A nanobody at this site faces a mixed chemical problem. Nonpolar side chains on the target's helices lie among acidic ones, and the neighboring strands also combine oily and charged groups. The binder must cover the nonpolar surface without cutting polar groups off from water and leaving them unpaired. The target is a HicB-like antitoxin domain-containing protein from the Patescibacteria group. All structures here are computed, and their consequences for binding are predictions that no experiment has checked.

Target sequence: MVISKPSQIKLSVSITKQGKRYVAYSPALDFVTSGRSETEARKRFAEGVLLFLEGLEEMGTTEEVLKSLGWERERKQWQPPKIVSHSSMSLRIPVAV

Starting nanobody: QVQLVETGGGLVQAGGSLRLSCAASGSTDNINLMGWFRQAPGKEREFVATINIIRGSTYYADSVKGRFTISRDNGKNMVYLQMHSLKPEDTAIYYCAALVIPLGRGPSVKAYWGQGTQVTVSS

Co-folded model of the target and the binder:
Amino acid sequence: MVISKPSQIKLSVSITKQGKRYVAYSPALDFVTSGRSETEARKRFAEGVLLFLEGLEEMGTTEEVLKSLGWERERKQWQPPKIVSHSSMSLRIPVAV
Amino acid sequence: QVQLVETGGGLVQAGGSLRLSCAASGSTDNINLMGWFRQAPGKEREFVATINIIRGSTYYADSVKGRFTISRDNGKNMVYLQMHSLKPEDTAIYYCAALVIPLGRGPSVKAYWGQGTQVTVSS
């Protein structure tokens, strides 16, 4: 019998189009990846985040990196920074001369 | 496959400065983080500093904050560690490391290590 207890976390992700690529960014991890479509970028983001966290463990630098990014360790588990709000803001940008 | 070569180590008096360099070569397109670790005799390897190659964000061990600065030159696949106000406690072999995140088909995530450069700080 295989017993597994997956840990789940919620991460904010933003996806922007930059030229022909769709760029997915995680503020909580300062992690970026891209794809040729939104669907590909989302898939690469999910895969990439897991690989990134695995890589931090392999390098032995998880604590230092995550603490610097605002993560907190509670009950020996890392918790991402709390998401307080998501919004956009309309701003008038100065026009160059 | 990524190869890392450290340079810039040496002997320096306490209070002095050194600049370490790490050149990455090979399949460098998927490097996400690069950084520096150090190992003093009889101690475990410890984190010093890393930089996100893509975003430029930097991370430091508390023991070096304010004294060491990590930086990058992505055009040359170079990462630097500028060390100031060196103390005898900074004496160690300094290793460059790179984290490669291959997406799609390929091996799992891999950390690559250089062979190290000696830094000796005399009192």

Residues are numbered sequentially along each chain, not by an antibody scheme. Edits always belong to the binder, and each design is made from and compared with the baseline, the best design so far. At the start, CDR2 reaches from the target's strands to a helix, while CDR1, CDR3 and two framework phenylalanines lie mainly against helical surface.

## Design 1: I54F/Y59F

In CDR2, I54 rests on target V32, and Y59 lies against target V65, S68 and L69. Changing both to phenylalanine is predicted to be harmful. F59 keeps the same partners, but F54 makes no stable contact. The ring may fit poorly beside the strand, or the tyrosine hydroxyl may matter; a paired edit cannot separate these explanations.

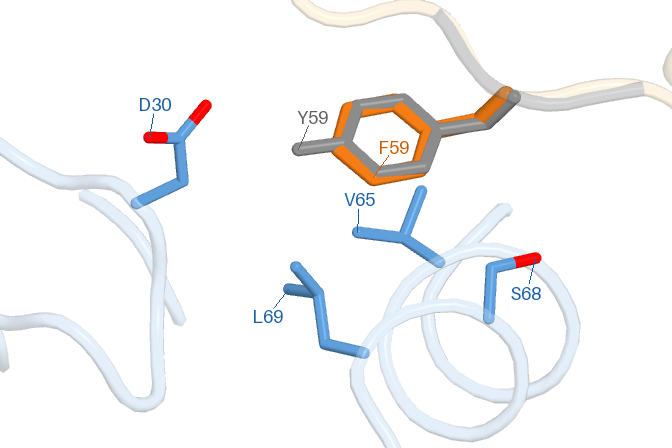
Y59F near target D30, V65, S68 and L69, with the old side chain gray, the new one orange and target residues blue. Only one of the repeated predictions is pictured each time, with dashes for its possible hydrogen bonds; the text counts only contacts that most of the models share.

## Design 2: Y59K

Lysine replaces the CDR2 tyrosine that covers target V65, S68 and L69. The result is a poorer predicted binder. K59 still reaches S68 and L69 but leaves V65. Elsewhere, binder N32 and L33 lose target F52, although binder L99 gains it. A thin, flexible chain probably covers this helix less well than a ring.

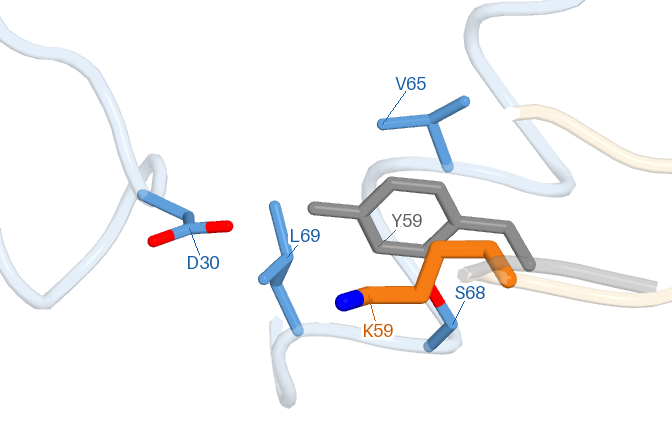
Y59K with target D30, V65, S68 and L69.

## Design 3: N32W/S57L

N32 in CDR1 touches target F52, while S57 in CDR2 donates or accepts a hydrogen bond with target D30. Making both larger and more hydrophobic is predicted to be very harmful. No reliable binding arrangement emerges. Tryptophan may crowd the interface and leucine cannot replace the hydrogen bond, so either could be responsible.

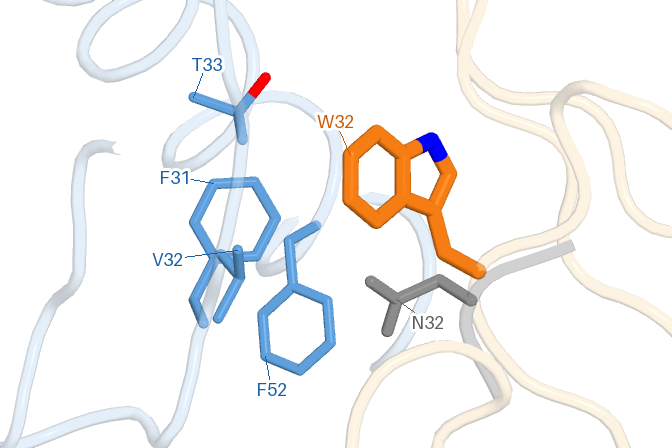
N32W beside target F31, V32, T33 and F52.

## Design 4: R55D

R55 in CDR2 lies against target Y25, D30 and V32 and forms a salt bridge with D30. With aspartate here, the nanobody is a far poorer predicted binder, and its placement becomes uncertain. The likely reason is that a long cation has given way to a short anion, which would repel D30 and cover little of the strands.

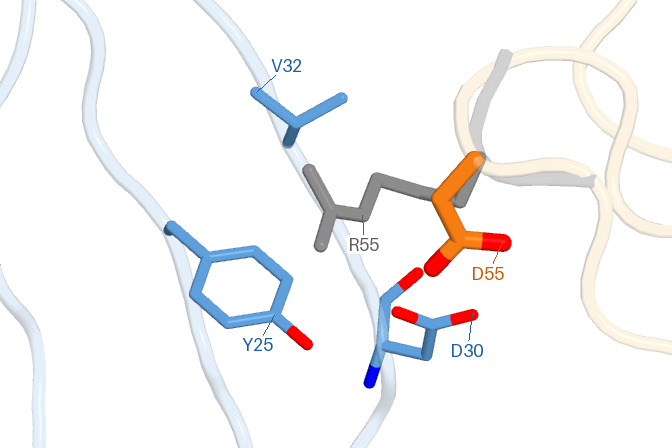
R55D laid onto the baseline's pose, with target Y25, D30 and V32.

## Design 5: L99Y

L99 in CDR3 nestles against target G55 and M59. Tyrosine is predicted to be strongly harmful, and the complex cannot be modeled with confidence. Glycine lets a neighbor come close to the helix backbone, and leucine's shape may suit that space better than a long, rigid ring with a polar tip.

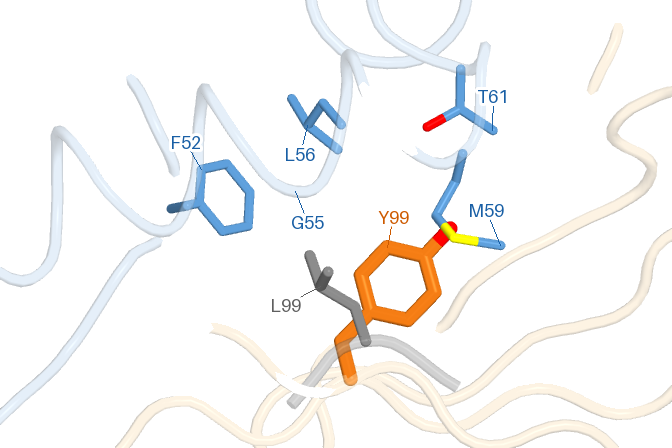
L99Y among target F52, G55, L56, M59 and T61.

## Design 6: N52T/Y59F

Binder N52, in CDR2, hydrogen-bonds to the backbone of target D30, and Y59 covers target V65, S68 and L69. The double edit gives a poorer predicted binder. T52 still hydrogen-bonds to D30, but F59 now meets target E64 and S68, and binder R55 loses target V32. CDR2 seems to sit differently, with less nonpolar coverage, though neither edit is tested alone.

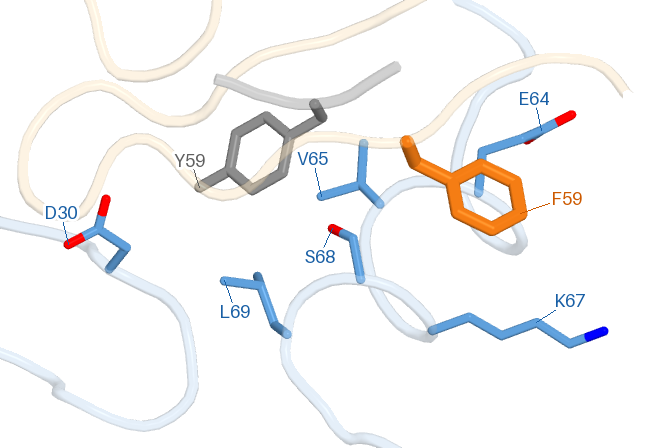
Y59F with target D30, E64, V65, K67, S68 and L69.

## Design 7: L99P/A111Y

Both edits fall in CDR3, where L99 contacts target G55 and M59, and A111 touches target E58 and hydrogen-bonds to it through its own backbone. Together they are predicted to be very harmful, leaving no dependable model of the complex. Proline may distort the loop and remove leucine's packing, while tyrosine may be too large for so close an approach.

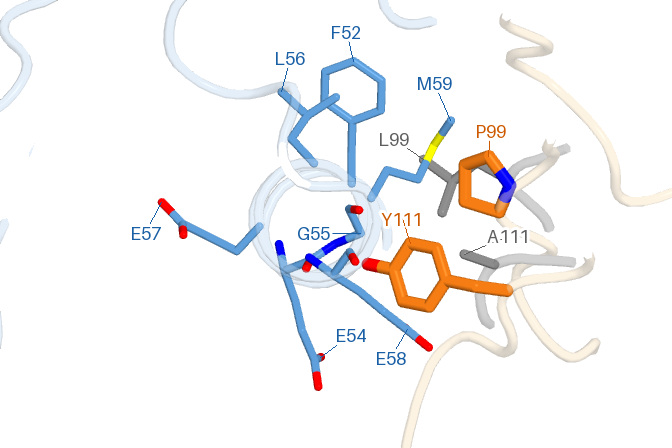
L99P/A111Y laid onto the baseline's pose, along target F52 and E54 through M59.

## Design 8: I54L/Y59K

Leucine replaces I54, which sits on target V32, and lysine replaces Y59, which spans target V65, S68 and L69. This pair is predicted to be harmful. L54 retains V32, whereas K59 again misses V65 and framework F47 loses target T61. Both losses also occur with Y59K alone, so the lysine could account for the result.

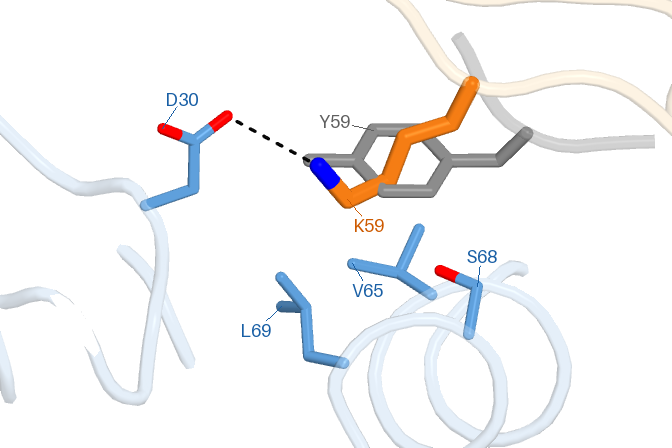
Y59K shown against target D30, V65, S68 and L69.

## Design 9: S57P

Proline takes the place of the CDR2 serine that hydrogen-bonds to target D30. The design is a much poorer predicted binder, with no trustworthy position on the target. Proline has neither a hydroxyl nor a backbone NH, and it restricts the backbone, so it may both remove the bond and reshape the loop that carries R55.

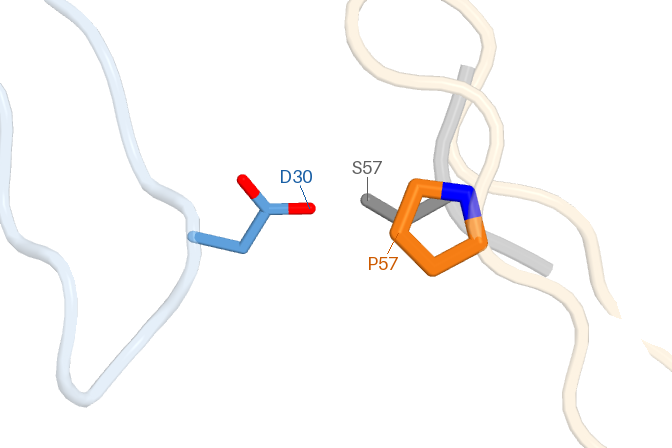
S57P next to target D30.

## Design 10: N30D/I54V

Binder N30, in CDR1, has no persistent target contact, and I54 touches target V32. These edits are predicted to be harmless, with no real gain, so the baseline stays. The new aspartate also makes no lasting contact, and V54 still reaches V32. Valine keeps isoleucine's branched shape, which appears sufficient here.

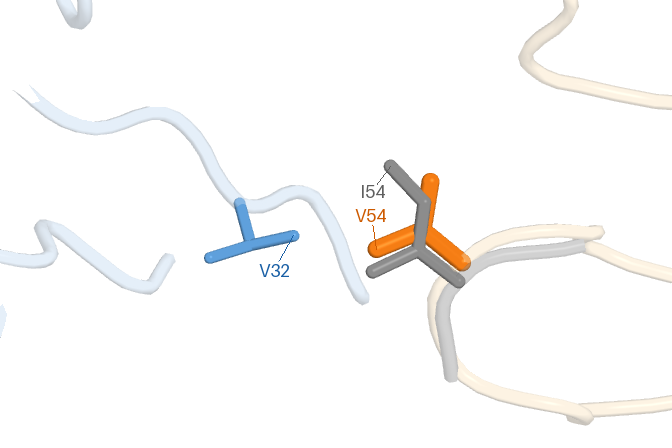
I54V beside target V32.

## Design 11: R55I

Isoleucine replaces the arginine that pairs with target D30 and lies across target Y25 and V32. The edit is predicted to be severely harmful, and no convincing complex forms in the model. Isoleucine is nonpolar but short and uncharged, which suggests that avoiding repulsion with D30 is not enough.

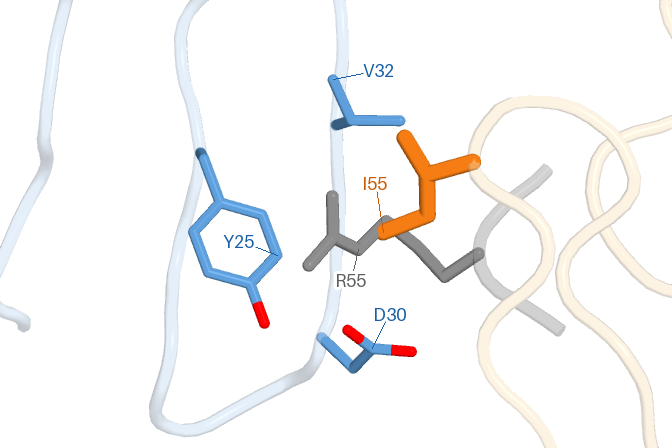
R55I with target Y25, D30 and V32.

## Design 12: R55W

The same arginine, with its salt bridge to target D30 and its packing against target Y25 and V32, now becomes tryptophan. A far poorer predicted binder results, again without a well-defined placement. Since acidic, aliphatic and aromatic replacements all fare badly, arginine's combination of reach and positive charge is probably what counts.

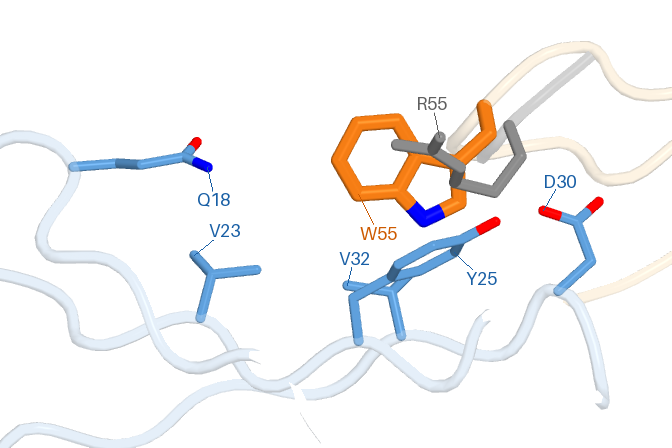
R55W near target Q18, V23, Y25, D30 and V32.

## Design 13: N32Y/I54A

Binder N32 contacts target F52, and I54 contacts target V32. Enlarging the first and trimming the second is predicted to be harmful. Y32 hydrogen-bonds to the backbone of target D30 and V32 and lies against target F31 and F52. However, A54 only grazes V32, and binder L33 loses F52. The lost packing may outweigh the new bonds, which also cost energy because water must be displaced.

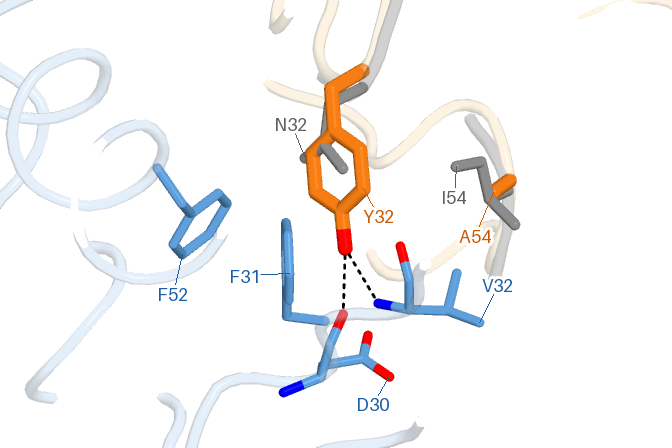
N32Y/I54A with target D30, F31, V32 and F52.

## Design 14: T50V

T50 in CDR2 makes only glancing contact with target V65. Valine, which has a methyl in place of threonine's hydroxyl, is predicted to be helpful, and this design becomes the baseline. V50 settles against target M59. The two side chains are nearly the same size, so the gain probably comes from removing a polar group from nonpolar surroundings.

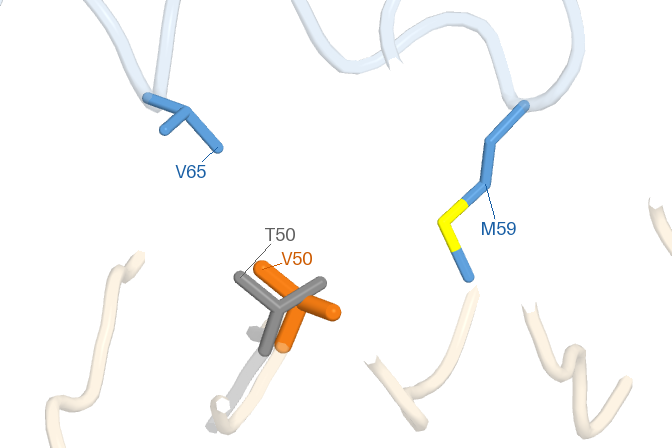
T50V with target M59 and V65.

## Design 15: L33Q/V109P

In the new baseline, L33 in CDR1 touches target F52 and M59, and V109 in CDR3 touches target E54. The double edit yields a better predicted binder and is carried forward alongside T50V.

Q33 keeps M59 and hydrogen-bonds to target T61, while P109 lies along target L51, E54 and G55. Binder S108 gains a hydrogen bond to target E54, and L99 reaches target E58. Binder V50 moves from M59 to T61, and binder N52 gives up its bond to the target D30 backbone. Glutamine may supply a well-placed polar partner and proline may steady CDR3, but their shares of the gain are unknown.

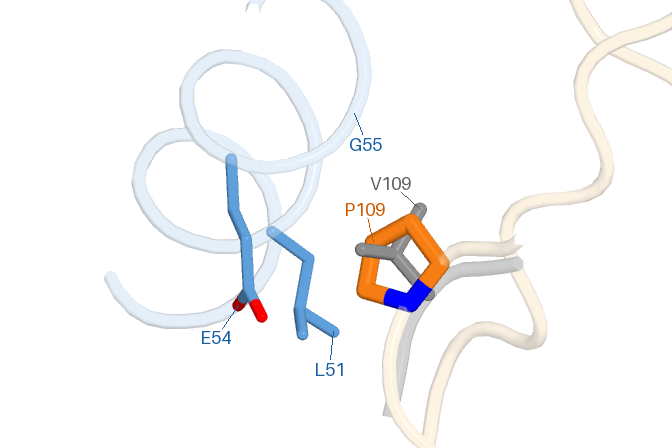
V109P against target L51, E54 and G55.

## Design 16: I101F/K110H

Within CDR3, I101 rests on target L51 and F52, while K110 only brushes target E58. The combination is predicted to be harmful. Both new side chains keep those relationships, but binder N32 loses target F52, F37 loses target T61, and A111 loses target M59. Extra bulk at 101 or reduced positive charge at 110 could be the cause.

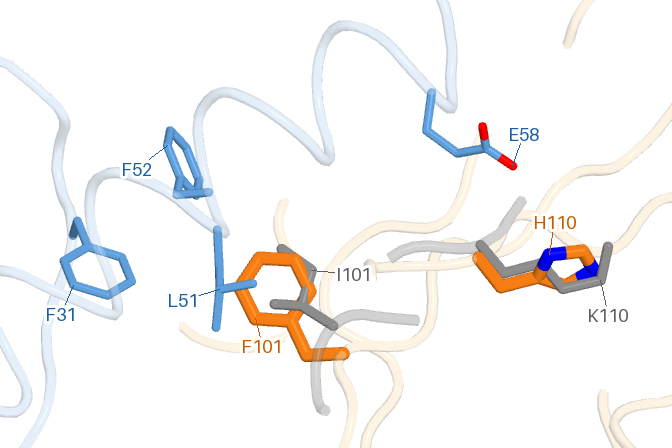
I101F/K110H with target F31, L51, F52 and E58.

## Design 17: I101F

Here I101, the partner of target L51 and F52, changes on its own. This too is a poorer predicted binder. F101 touches the same residues and binder V50 regains target M59, but binder N32 and A111 lose the same contacts as in the previous design. The ring alone is thus enough to do harm, perhaps by holding its neighbors away from the helix.

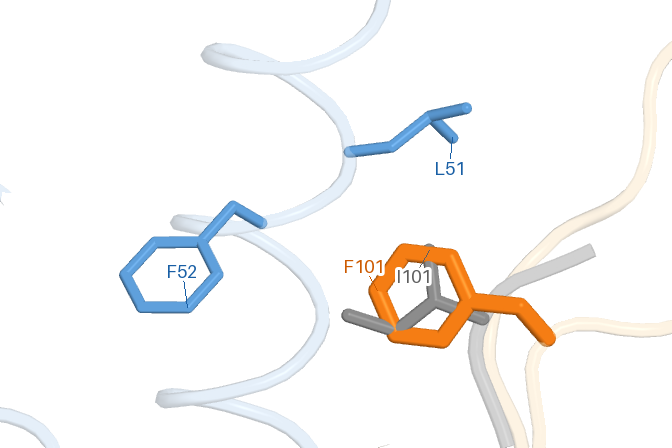
I101F against target L51 and F52.

## Design 18: N32K/P109V

Lysine replaces binder N32, which touches target F52, and valine returns in place of P109, which covers target L51, E54 and G55. The pair is predicted to be very harmful. K32 finds no steady partner. V109 keeps proline's contacts, yet binder S108 loses its bond to target E54, L99 loses target E58, and F37 loses target T61. This fits the idea that proline organizes CDR3, although the lysine could explain much of the decline.

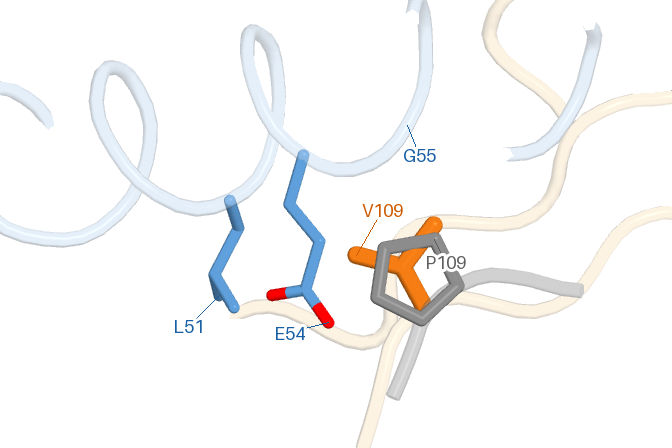
P109V with target L51, E54 and G55.

## Design 19: R55W/A98W

Tryptophans replace R55, still paired with target D30 and lying on target Y25 and V32, and A98 in CDR3, which scarcely reaches target M59. The design is a far poorer predicted binder, and the model settles on no credible complex. R55W already had this effect in an earlier baseline, so little can be learned about A98W.

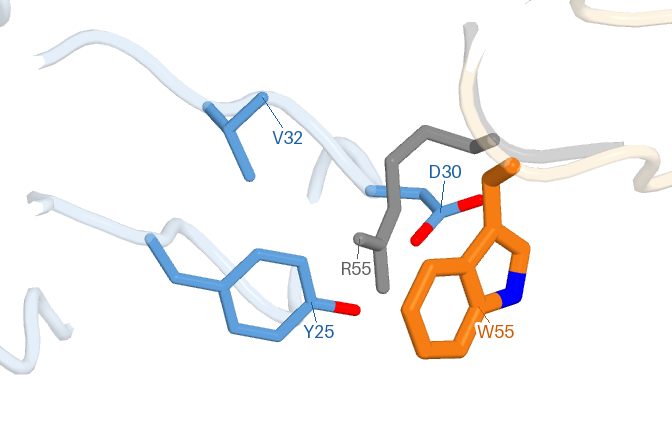
R55W laid onto the baseline's pose, with target Y25, D30 and V32.

## What this target wants

The best design overall is design 15, carrying L33Q/T50V/V109P. It is a far better predicted binder than the starting nanobody, and its interface is modeled with confidence.

Final sequence: QVQLVETGGGLVQAGGSLRLSCAASGSTDNINQMGWFRQAPGKEREFVAVINIIRGSTYYADSVKGRFTISRDNGKNMVYLQMHSLKPEDTAIYYCAALVIPLGRGPSPKAYWGQGTQVTVSS

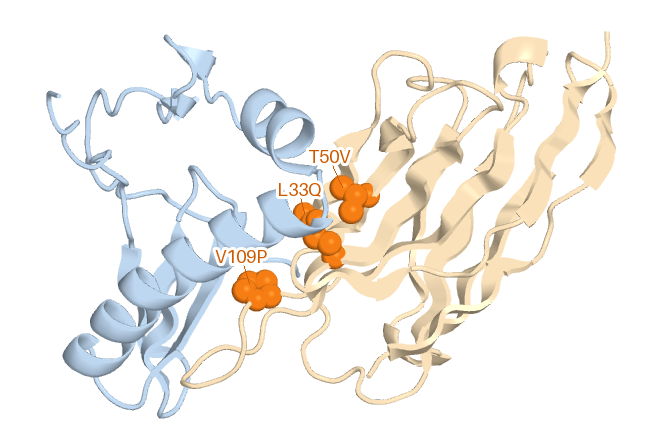
The whole final complex, with the target pale blue, the binder pale orange and side chains that differ from the start as orange spheres.

At the strands, the predictions favor a long cation and a small polar neighbor: binder R55 to pair with target D30 and cover Y25 and V32, and binder S57 to hydrogen-bond to D30.

On the helices, they favor moderately sized nonpolar side chains. Binder L99 meets target G55, E58 and M59, I101 meets target L51 and F52, and V50 meets target T61. Binder P109 lies along target L51, E54 and G55, with its advantage seen only together with Q33. The aromatics worth keeping are those already present: binder Y59 on target V65 and S68, and the unedited framework residues F37 and F47 around target M59, T61 and E64.

Polar groups appear useful where they have partners, as binder Q33 does in target T61, S108 in target E54, and the A111 backbone in target E58. Binder N32 is best left beside target F52, though its replacements were never tested alone.

The predictions argue against trading R55 for an acidic or hydrophobic residue, putting proline at binder position 57 or lysine at 59, and introducing aromatic rings at 99 or 101. On this surface they favor matching shape and polarity over adding bulk.